Side-chain edits in a minibinder for a MYND-type domain-containing protein

The target was a MYND-type domain-containing protein from Agaricomycetes.

Target sequence: MASKRCSKCQSGYGEVKACSKCKTVWYCSQECQKAHWGIHKPLCRPYSPNEVWGIKLLCDADKAASKDNSGPVPGRFVHELVNNDHPVFKRGELCPVTELFGIPLLIYSAAVERGIDMPGQGNQPAVYLRIEPDDGFAPPRWQMFLPGSCIVVRRDKKPLLKATLEAIYAFHSKILEGAGYPESDGWAPIREYMTPAAFQFFSRDYFEKQEEKKRVGFDPFFEPL

Starting binder sequence: MDEKYKEFLELFHLQISLSYNVSEREVLKKISKAFKEFVKSGSKDFDKLFEKFEEILISSGLYSEEEVKEIIKDFKRKLRIYLKLLEES

Predicted structure:
Amino acid sequence: MASKRCSKCQSGYGEVKACSKCKTVWYCSQECQKAHWGIHKPLCRPYSPNEVWGIKLLCDADKAASKDNSGPVPGRFVHELVNNDHPVFKRGELCPVTELFGIPLLIYSAAVERGIDMPGQGNQPAVYLRIEPDDGFAPPRWQMFLPGSCIVVRRDKKPLLKATLEAIYAFHSKILEGAGYPESDGWAPIREYMTPAAFQFFSRDYFEKQEEKKRVGFDPFFEPL
Amino acid sequence: MDEKYKEFLELFHLQISLSYNVSEREVLKKISKAFKEFVKSGSKDFDKLFEKFEEILISSGLYSEEEVKEIIKDFKRKLRIYLKLLEES
Repeated sequence: MASKRCSKCQSGYGEVKACSKCKTVWYCSQECQKAHWGIHKPLCRPYSPNEVWGIKLLCDADKAASKDNSGPVPGRFVHELVNNDHPVFKRGELCPVTELFGIPLLIYSAAVERGIDMPGQGNQPAVYLRIEPDDGFAPPRWQMFLPGSCIVVRRDKKPLLKATLEAIYAFHSKILEGAGYPESDGWAPIREYMTPAAFQFFSRDYFEKQEEKKRVGFDPFFEPL
Repeated sequence: MDEKYKEFLELFHLQISLSYNVSEREVLKKISKAFKEFVKSGSKDFDKLFEKFEEILISSGLYSEEEVKEIIKDFKRKLRIYLKLLEES
């Protein structure tokens, strides 16, 4: 039985109470619930034990329908309520970089699975999620078969937030720009910093930048696990 | 505590090396060298460290005065976050 932890502070001590409206998040206090509301509000809907919050990561062709023009991936992320029997849970691929820093993501592309290559199916953020930590390249099938729009979920079935996925994308962008340590040109030093602590530090800094830009939904007490 | 401090300094070093605003290899080498000398010295005078970083950025000729100010502001924000995380650990 998985223990319930506060969705804001991650405390496992004492009693936690579920959100009365959705029952998908838990809080140790009203203070934590109120502090978390800005992040939770867009995901708060009636409880369904067979569904988990993921993100539909839109491909080039599909992003033209989005109105979100802020940040580095405008129009790419849509909250998606994903049924437990969705293919992503059995045939989704593990994102190995995020696994190393403690966020077990699964990504599913029907186009990659079926070997379908269609115009407008490019999805650079999805390819970034699939890079291998040892060399920074995605498997050839993610590059050979344009991924199309993908479903991304946490393997542990915790909700996946847009702000979390954006910080994950930003981290991947930074390591791929190749600005590693000057004494250790190349990938090895970057590989060793794929840890929970490094991502926590990166994401808090990232969130503060977004708050300075007045972007909504970036909680300065971000907890990636 | 000394090990936690060293680990957080290495995380800070990584973050400034991956900084959006500092991408030139030769500039990064000088920043990294100055940072490593600072750590080796045991100094906690971060104001002098950032003065040294500013000198390096200006002397490179690659950045406007506004860009240097923004880069240093970004490094200071990262340091503040880093020190806050250290206190929480």

All structures and binding outcomes described here were predicted by computation, and none was measured.

The first variant carried Q15V/K78W, and the modelled interface deteriorated. In the starting binder, Q15 on helix 1 lay against target F201 and F202, while K78 on helix 4 touched F201 and formed a salt bridge with target D205. The variant could not be placed reliably on the target. A shorter side chain at 15 or a bulky, uncharged one at 78 may have been responsible. The starting design remained the running best.

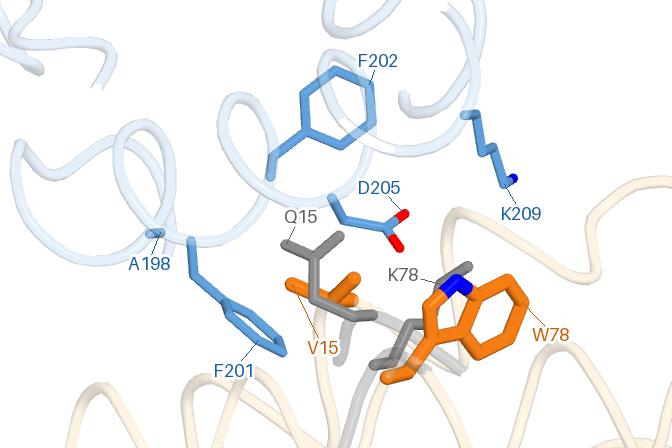
Q15V/K78W laid onto the earlier design's pose near target F201, F202 and D205, with old side chains in gray, new ones in orange and target residues in blue. These views use one predicted model apiece and draw its polar contacts as dashes; the text counts only contacts that most of the models share.

With K36R/R80Y, the modelled interface deteriorated sharply. Binder K36 on helix 2 had paired with target E183, and R80 on helix 4 with target E208. No dependable binding arrangement emerged for the variant. Arginine preserved the charge at 36 whereas tyrosine removed it at 80, making R80Y the likelier cause, although neither edit was tested alone.

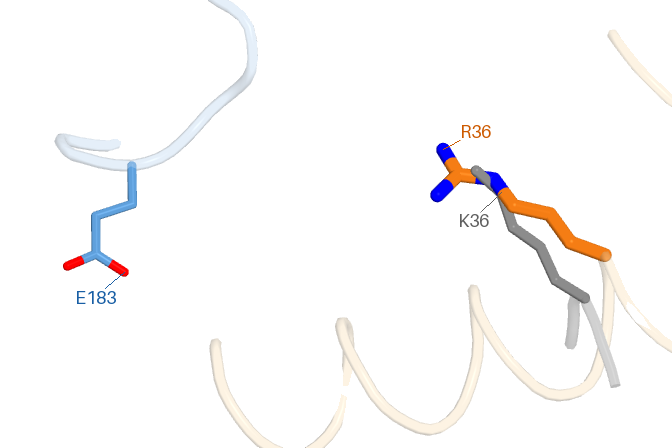
The binder's K36R edit beside target E183.

The single edit L85M, on helix 4, improved the modelled interface. Leucine had rested against target F201 and R204, and methionine kept these contacts while also reaching Q200. Its longer, unbranched side chain probably followed the surface of the target helix more closely. This variant became the running best.

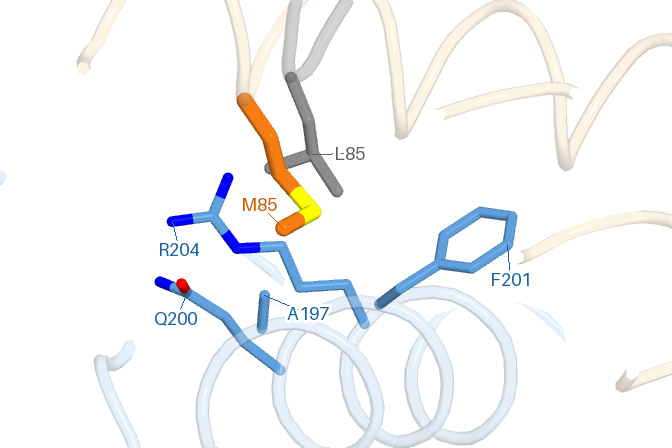
L85M with target A197, Q200, F201 and R204.

Next came N21S/M85L, with which the modelled interface deteriorated. Binder loop residue N21 had only grazed target Y181, and serine made no persistent contact. The restored leucine touched target Q200, F201 and R204, just as methionine had, so the contacts offered little explanation. The result agreed with the earlier preference for methionine, though serine may have contributed.

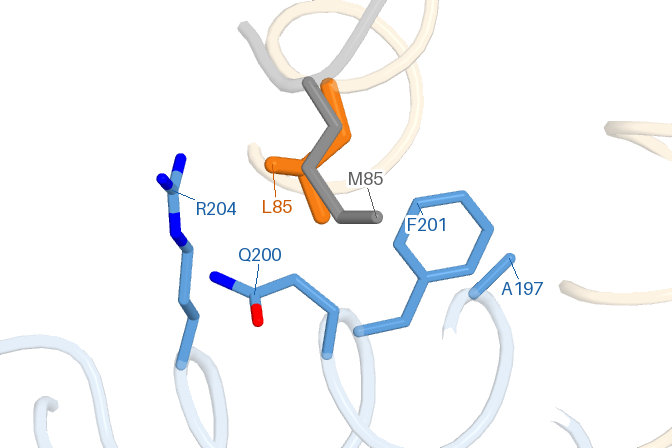
M85L among target A197, Q200, F201 and R204.

L11V, on helix 1, caused the modelled interface to deteriorate. Leucine had spanned target A198 and F201, whereas valine reached only A198. Both side chains are hydrophobic, so the likely problem was reach: valine was a carbon shorter and no longer met the aromatic ring. L11 was kept.

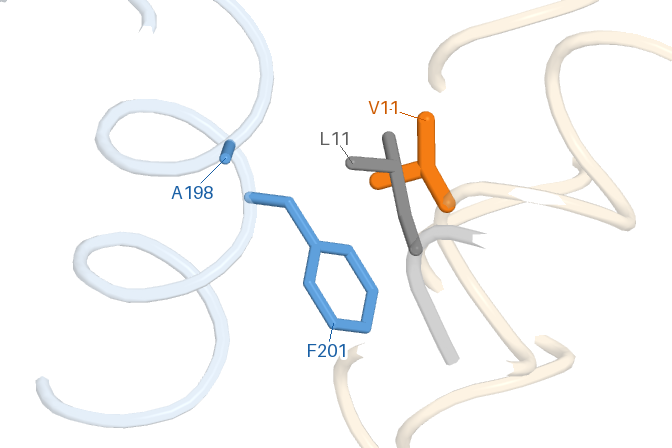
L11V next to target A198 and F201.

When E88A was introduced near the end of helix 4, the modelled interface deteriorated. The glutamate had formed a salt bridge with target R204, and alanine found no lasting partner. Because this edit came alone, it suggested that a charge pair mattered even so close to the binder's terminus.

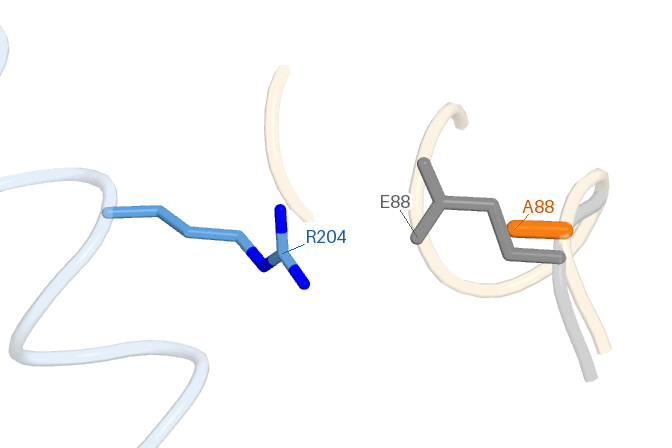
E88A opposite target R204.

The variant Q15M/Y20F/N21D improved the modelled interface and became the running best. Like glutamine, M15 lay against target F201 and F202, but it offered those rings a nonpolar surface. In the binder loop, Y20 had lacked a stable contact in the preceding design, whereas F20 formed a hydrogen bond between its backbone and that of target A179. D21 brushed target G178 and A179, where N21 had brushed Y181.

Elsewhere, binder L18 gained contact with target F171, binder L28 met target P182, and binder R25 formed a salt bridge with target D185. These changes suggested a closer seating of the whole region, but the credit could not be assigned to any one edit.

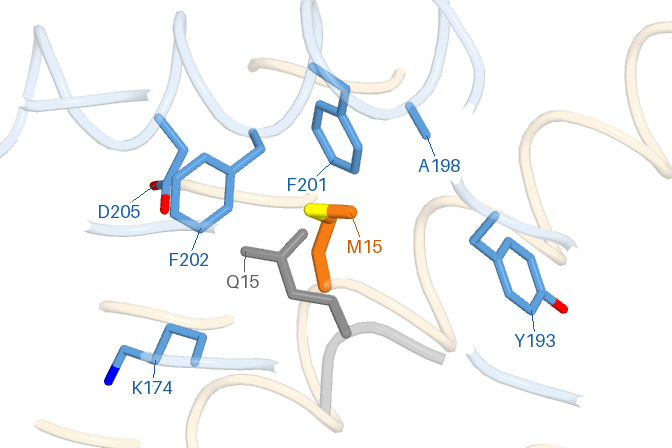
Q15M among target residues including K174, A198, F201 and F202.

I81Y/Y82N, both on helix 4, brought a large deterioration of the modelled interface. I81 had nestled against target R204, D205 and E208, while tyrosine only skimmed R204 and E208. Position 82 still touched target F201. Binder R25 gained packing against target D185, but M85 lost target Q200 and R204, and E88 lost its salt bridge. The bulky ring at 81 may have pushed the end of the helix away, although the smaller, polar N82 could also have mattered.

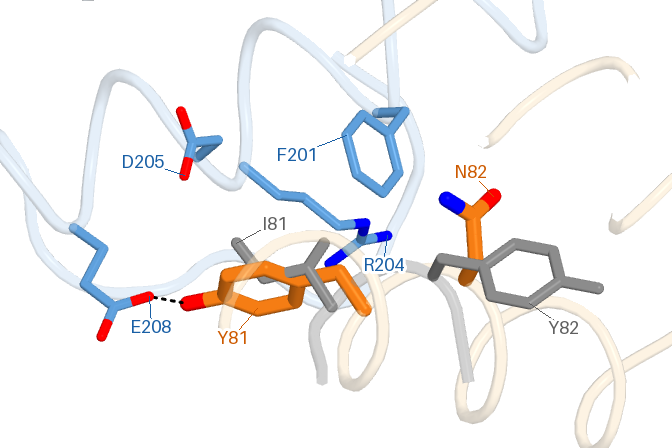
I81Y/Y82N facing target F201, R204, D205 and E208.

Under D74E/I81K, the modelled interface deteriorated severely. On helix 4, E74 behaved like the aspartate, pairing with target K209 while lying near the like-charged D205. K81 formed a salt bridge with target E208 but gave up the packing of isoleucine. Binder M15, L18 and R25 also lost their respective interactions with target F201, F171 and D185. A new charge pair apparently could not replace a snug nonpolar fit.

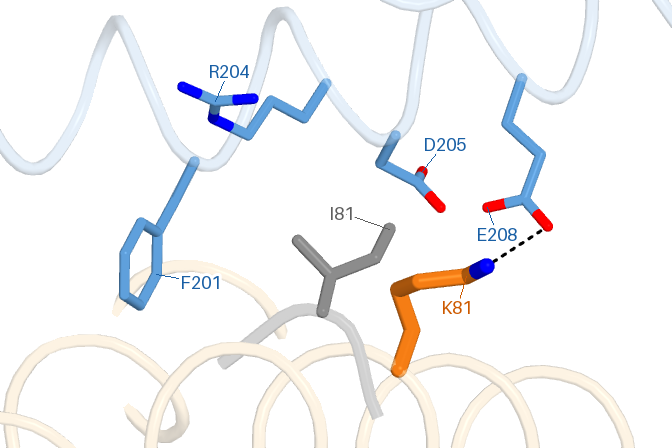
I81K with target F201, R204, D205 and E208.

The related variant D74E/I81E also made the modelled interface deteriorate greatly, and its position on the target was uncertain. Glutamate at 81 would have brought negative charge close to target D205 and E208. Since both charges fared badly there, isoleucine probably served by covering the hydrocarbon portions of the target's charged side chains. Both variants included D74E, however, so its share remained unknown.

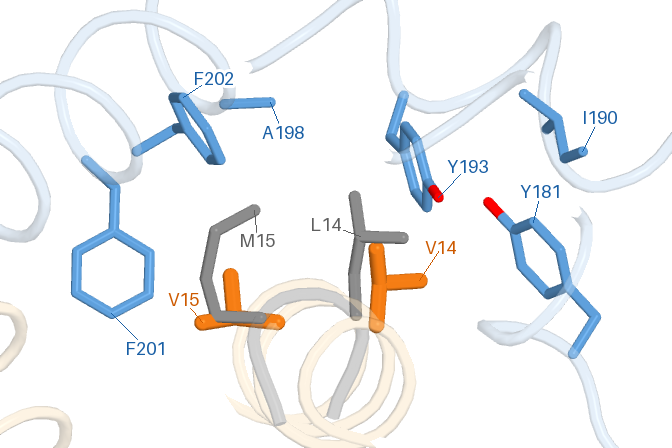
I81E near target F201, R204, D205 and E208.

With L14V/M15V on helix 1, the modelled interface deteriorated. V14 retained the contact with target Y193, but V15 kept only F201 and no longer reached F202. Binder L18 also parted from target F171. Valine is short and branches next to the backbone, which may have cost both reach and helix stability.

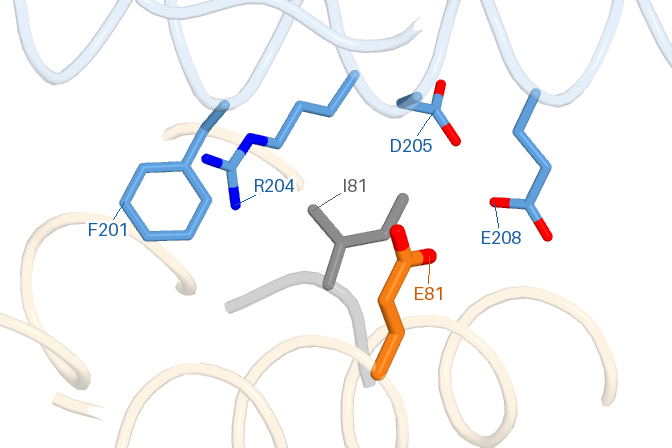
L14V/M15V with target residues including Y193, F201 and F202.

The combination L11W/K29M/M85F led the modelled interface to deteriorate. W11 kept target A197 and A198 but exchanged F201 for Y193. M29 on helix 2 still lay against target P182, and F85 had the same partners as methionine. Binder L18 lost target F171, and binder D74 lost its bridge to target K209. The larger rings may have shifted the binder, but their effects were not separated.

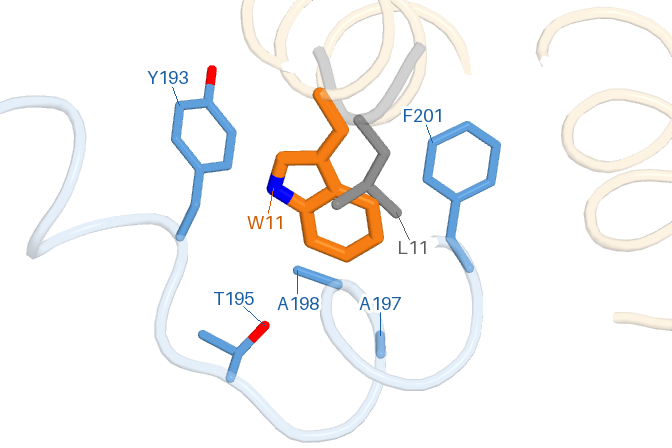
L11W beside target Y193, T195, A197, A198 and F201.

After F20M/K78H/E88L, the modelled interface deteriorated steeply, leaving no trustworthy picture of the new contacts. In the running best, binder K78 and E88 had bridged to target D205 and R204, and the F20 backbone had bonded to target A179. Leucine is uncharged and histidine mostly so, making the loss of those salt bridges a plausible cause, in keeping with E88A.

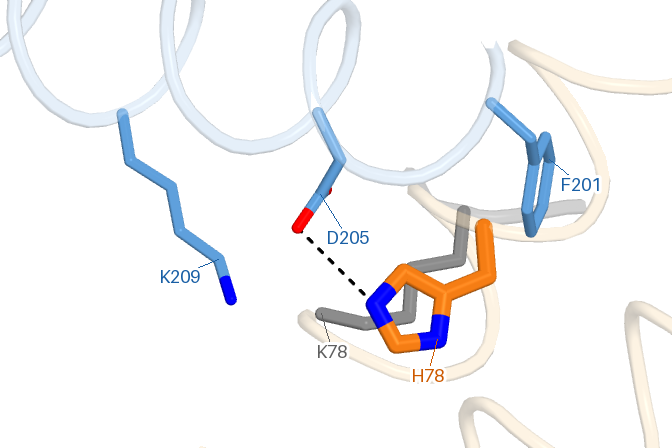
K78H alongside target F201, D205 and K209.

With D21N/Y82M, the modelled interface improved, and both edits were carried into the running best. N21 touched target G178 and A179 as lightly as aspartate had, and M82 lay against target F201 as tyrosine had. The contacts therefore did not explain the gain. Flexible methionine may have fitted the ring better, or a neutral residue may have suited the loop.

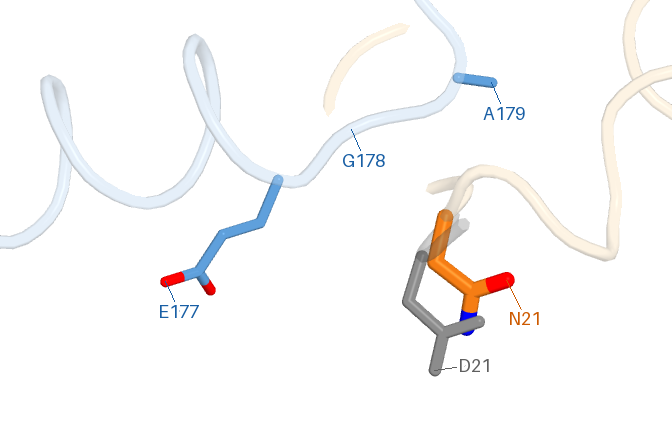
D21N near target E177, G178 and A179.

L14V/F20V made the modelled interface deteriorate. V14 still touched target Y193, but V20 lost the backbone hydrogen bond to target A179, and binder L18 lost target F171. Although that bond did not involve the side chain, phenylalanine may have favored the loop shape that allowed it. L14V, never tested alone, could also have contributed.

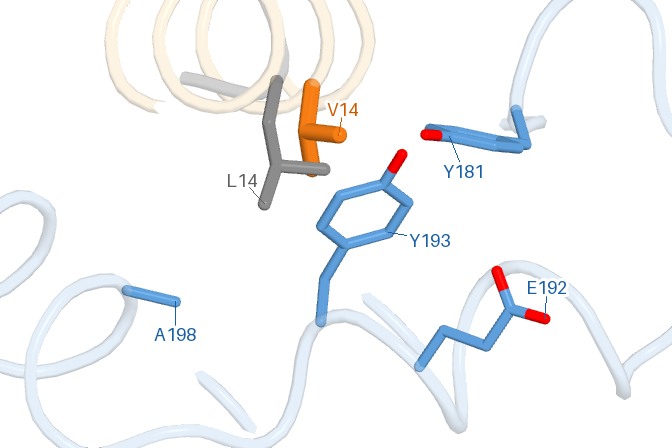
L14V with target Y181, E192, Y193 and A198.

For F12I/I81F/M82K, the modelled interface deteriorated drastically. Binder F12 on helix 1 and I81 and M82 on helix 4 had all converged on target F201, with I81 also meeting R204, D205 and E208. The variant had no reliable placement. Reshaping this nonpolar cluster while adding a charge to it probably spoiled the fit around the ring.

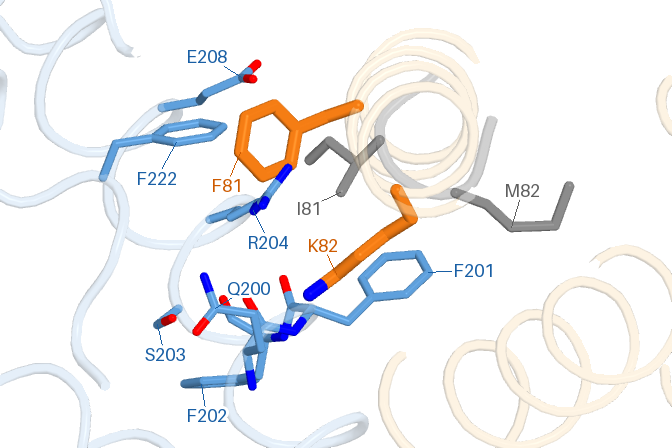
I81F/M82K laid onto the earlier design's pose, with target residues including F201, R204 and E208.

The best design overall was the one obtained with D21N/Y82M. It differed from the start by Q15M/Y20F/Y82M/L85M, position 21 having returned to asparagine. Its modelled interface was greatly improved over the start and was predicted with confidence.

Final binder sequence: MDEKYKEFLELFHLMISLSFNVSEREVLKKISKAFKEFVKSGSKDFDKLFEKFEEILISSGLYSEEEVKEIIKDFKRKLRIMLKMLEES

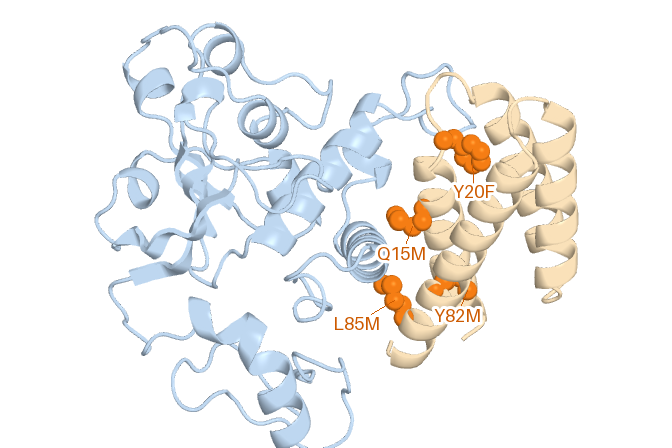
The final complex, with the target in pale blue, the binder in pale orange and side chains that differ from the start as orange spheres.

Taken together, the predictions favored a binder that surrounded target F201 with nonpolar side chains: L11, F12 and M15 from helix 1, and I81, M82 and M85 from helix 4. Single edits supported leucine over valine at 11 and methionine over leucine at 85, while support for methionine at 15 and 82 came from combined edits. Beside this cluster, the favored design held L14 against target Y193, L18 against target F171, K174 and I175, and the F20 backbone against target A179.

Around that core, the predictions favored complementary charges, with binder K36 facing target E183, R77 and K78 facing D205, R80 facing E208, and E88 facing R204. Only the last pair was tested in isolation. They disfavored variants that removed these charges, shortened positions 11, 14, 15 or 20 to valine, or replaced I81 with an aromatic or charged residue.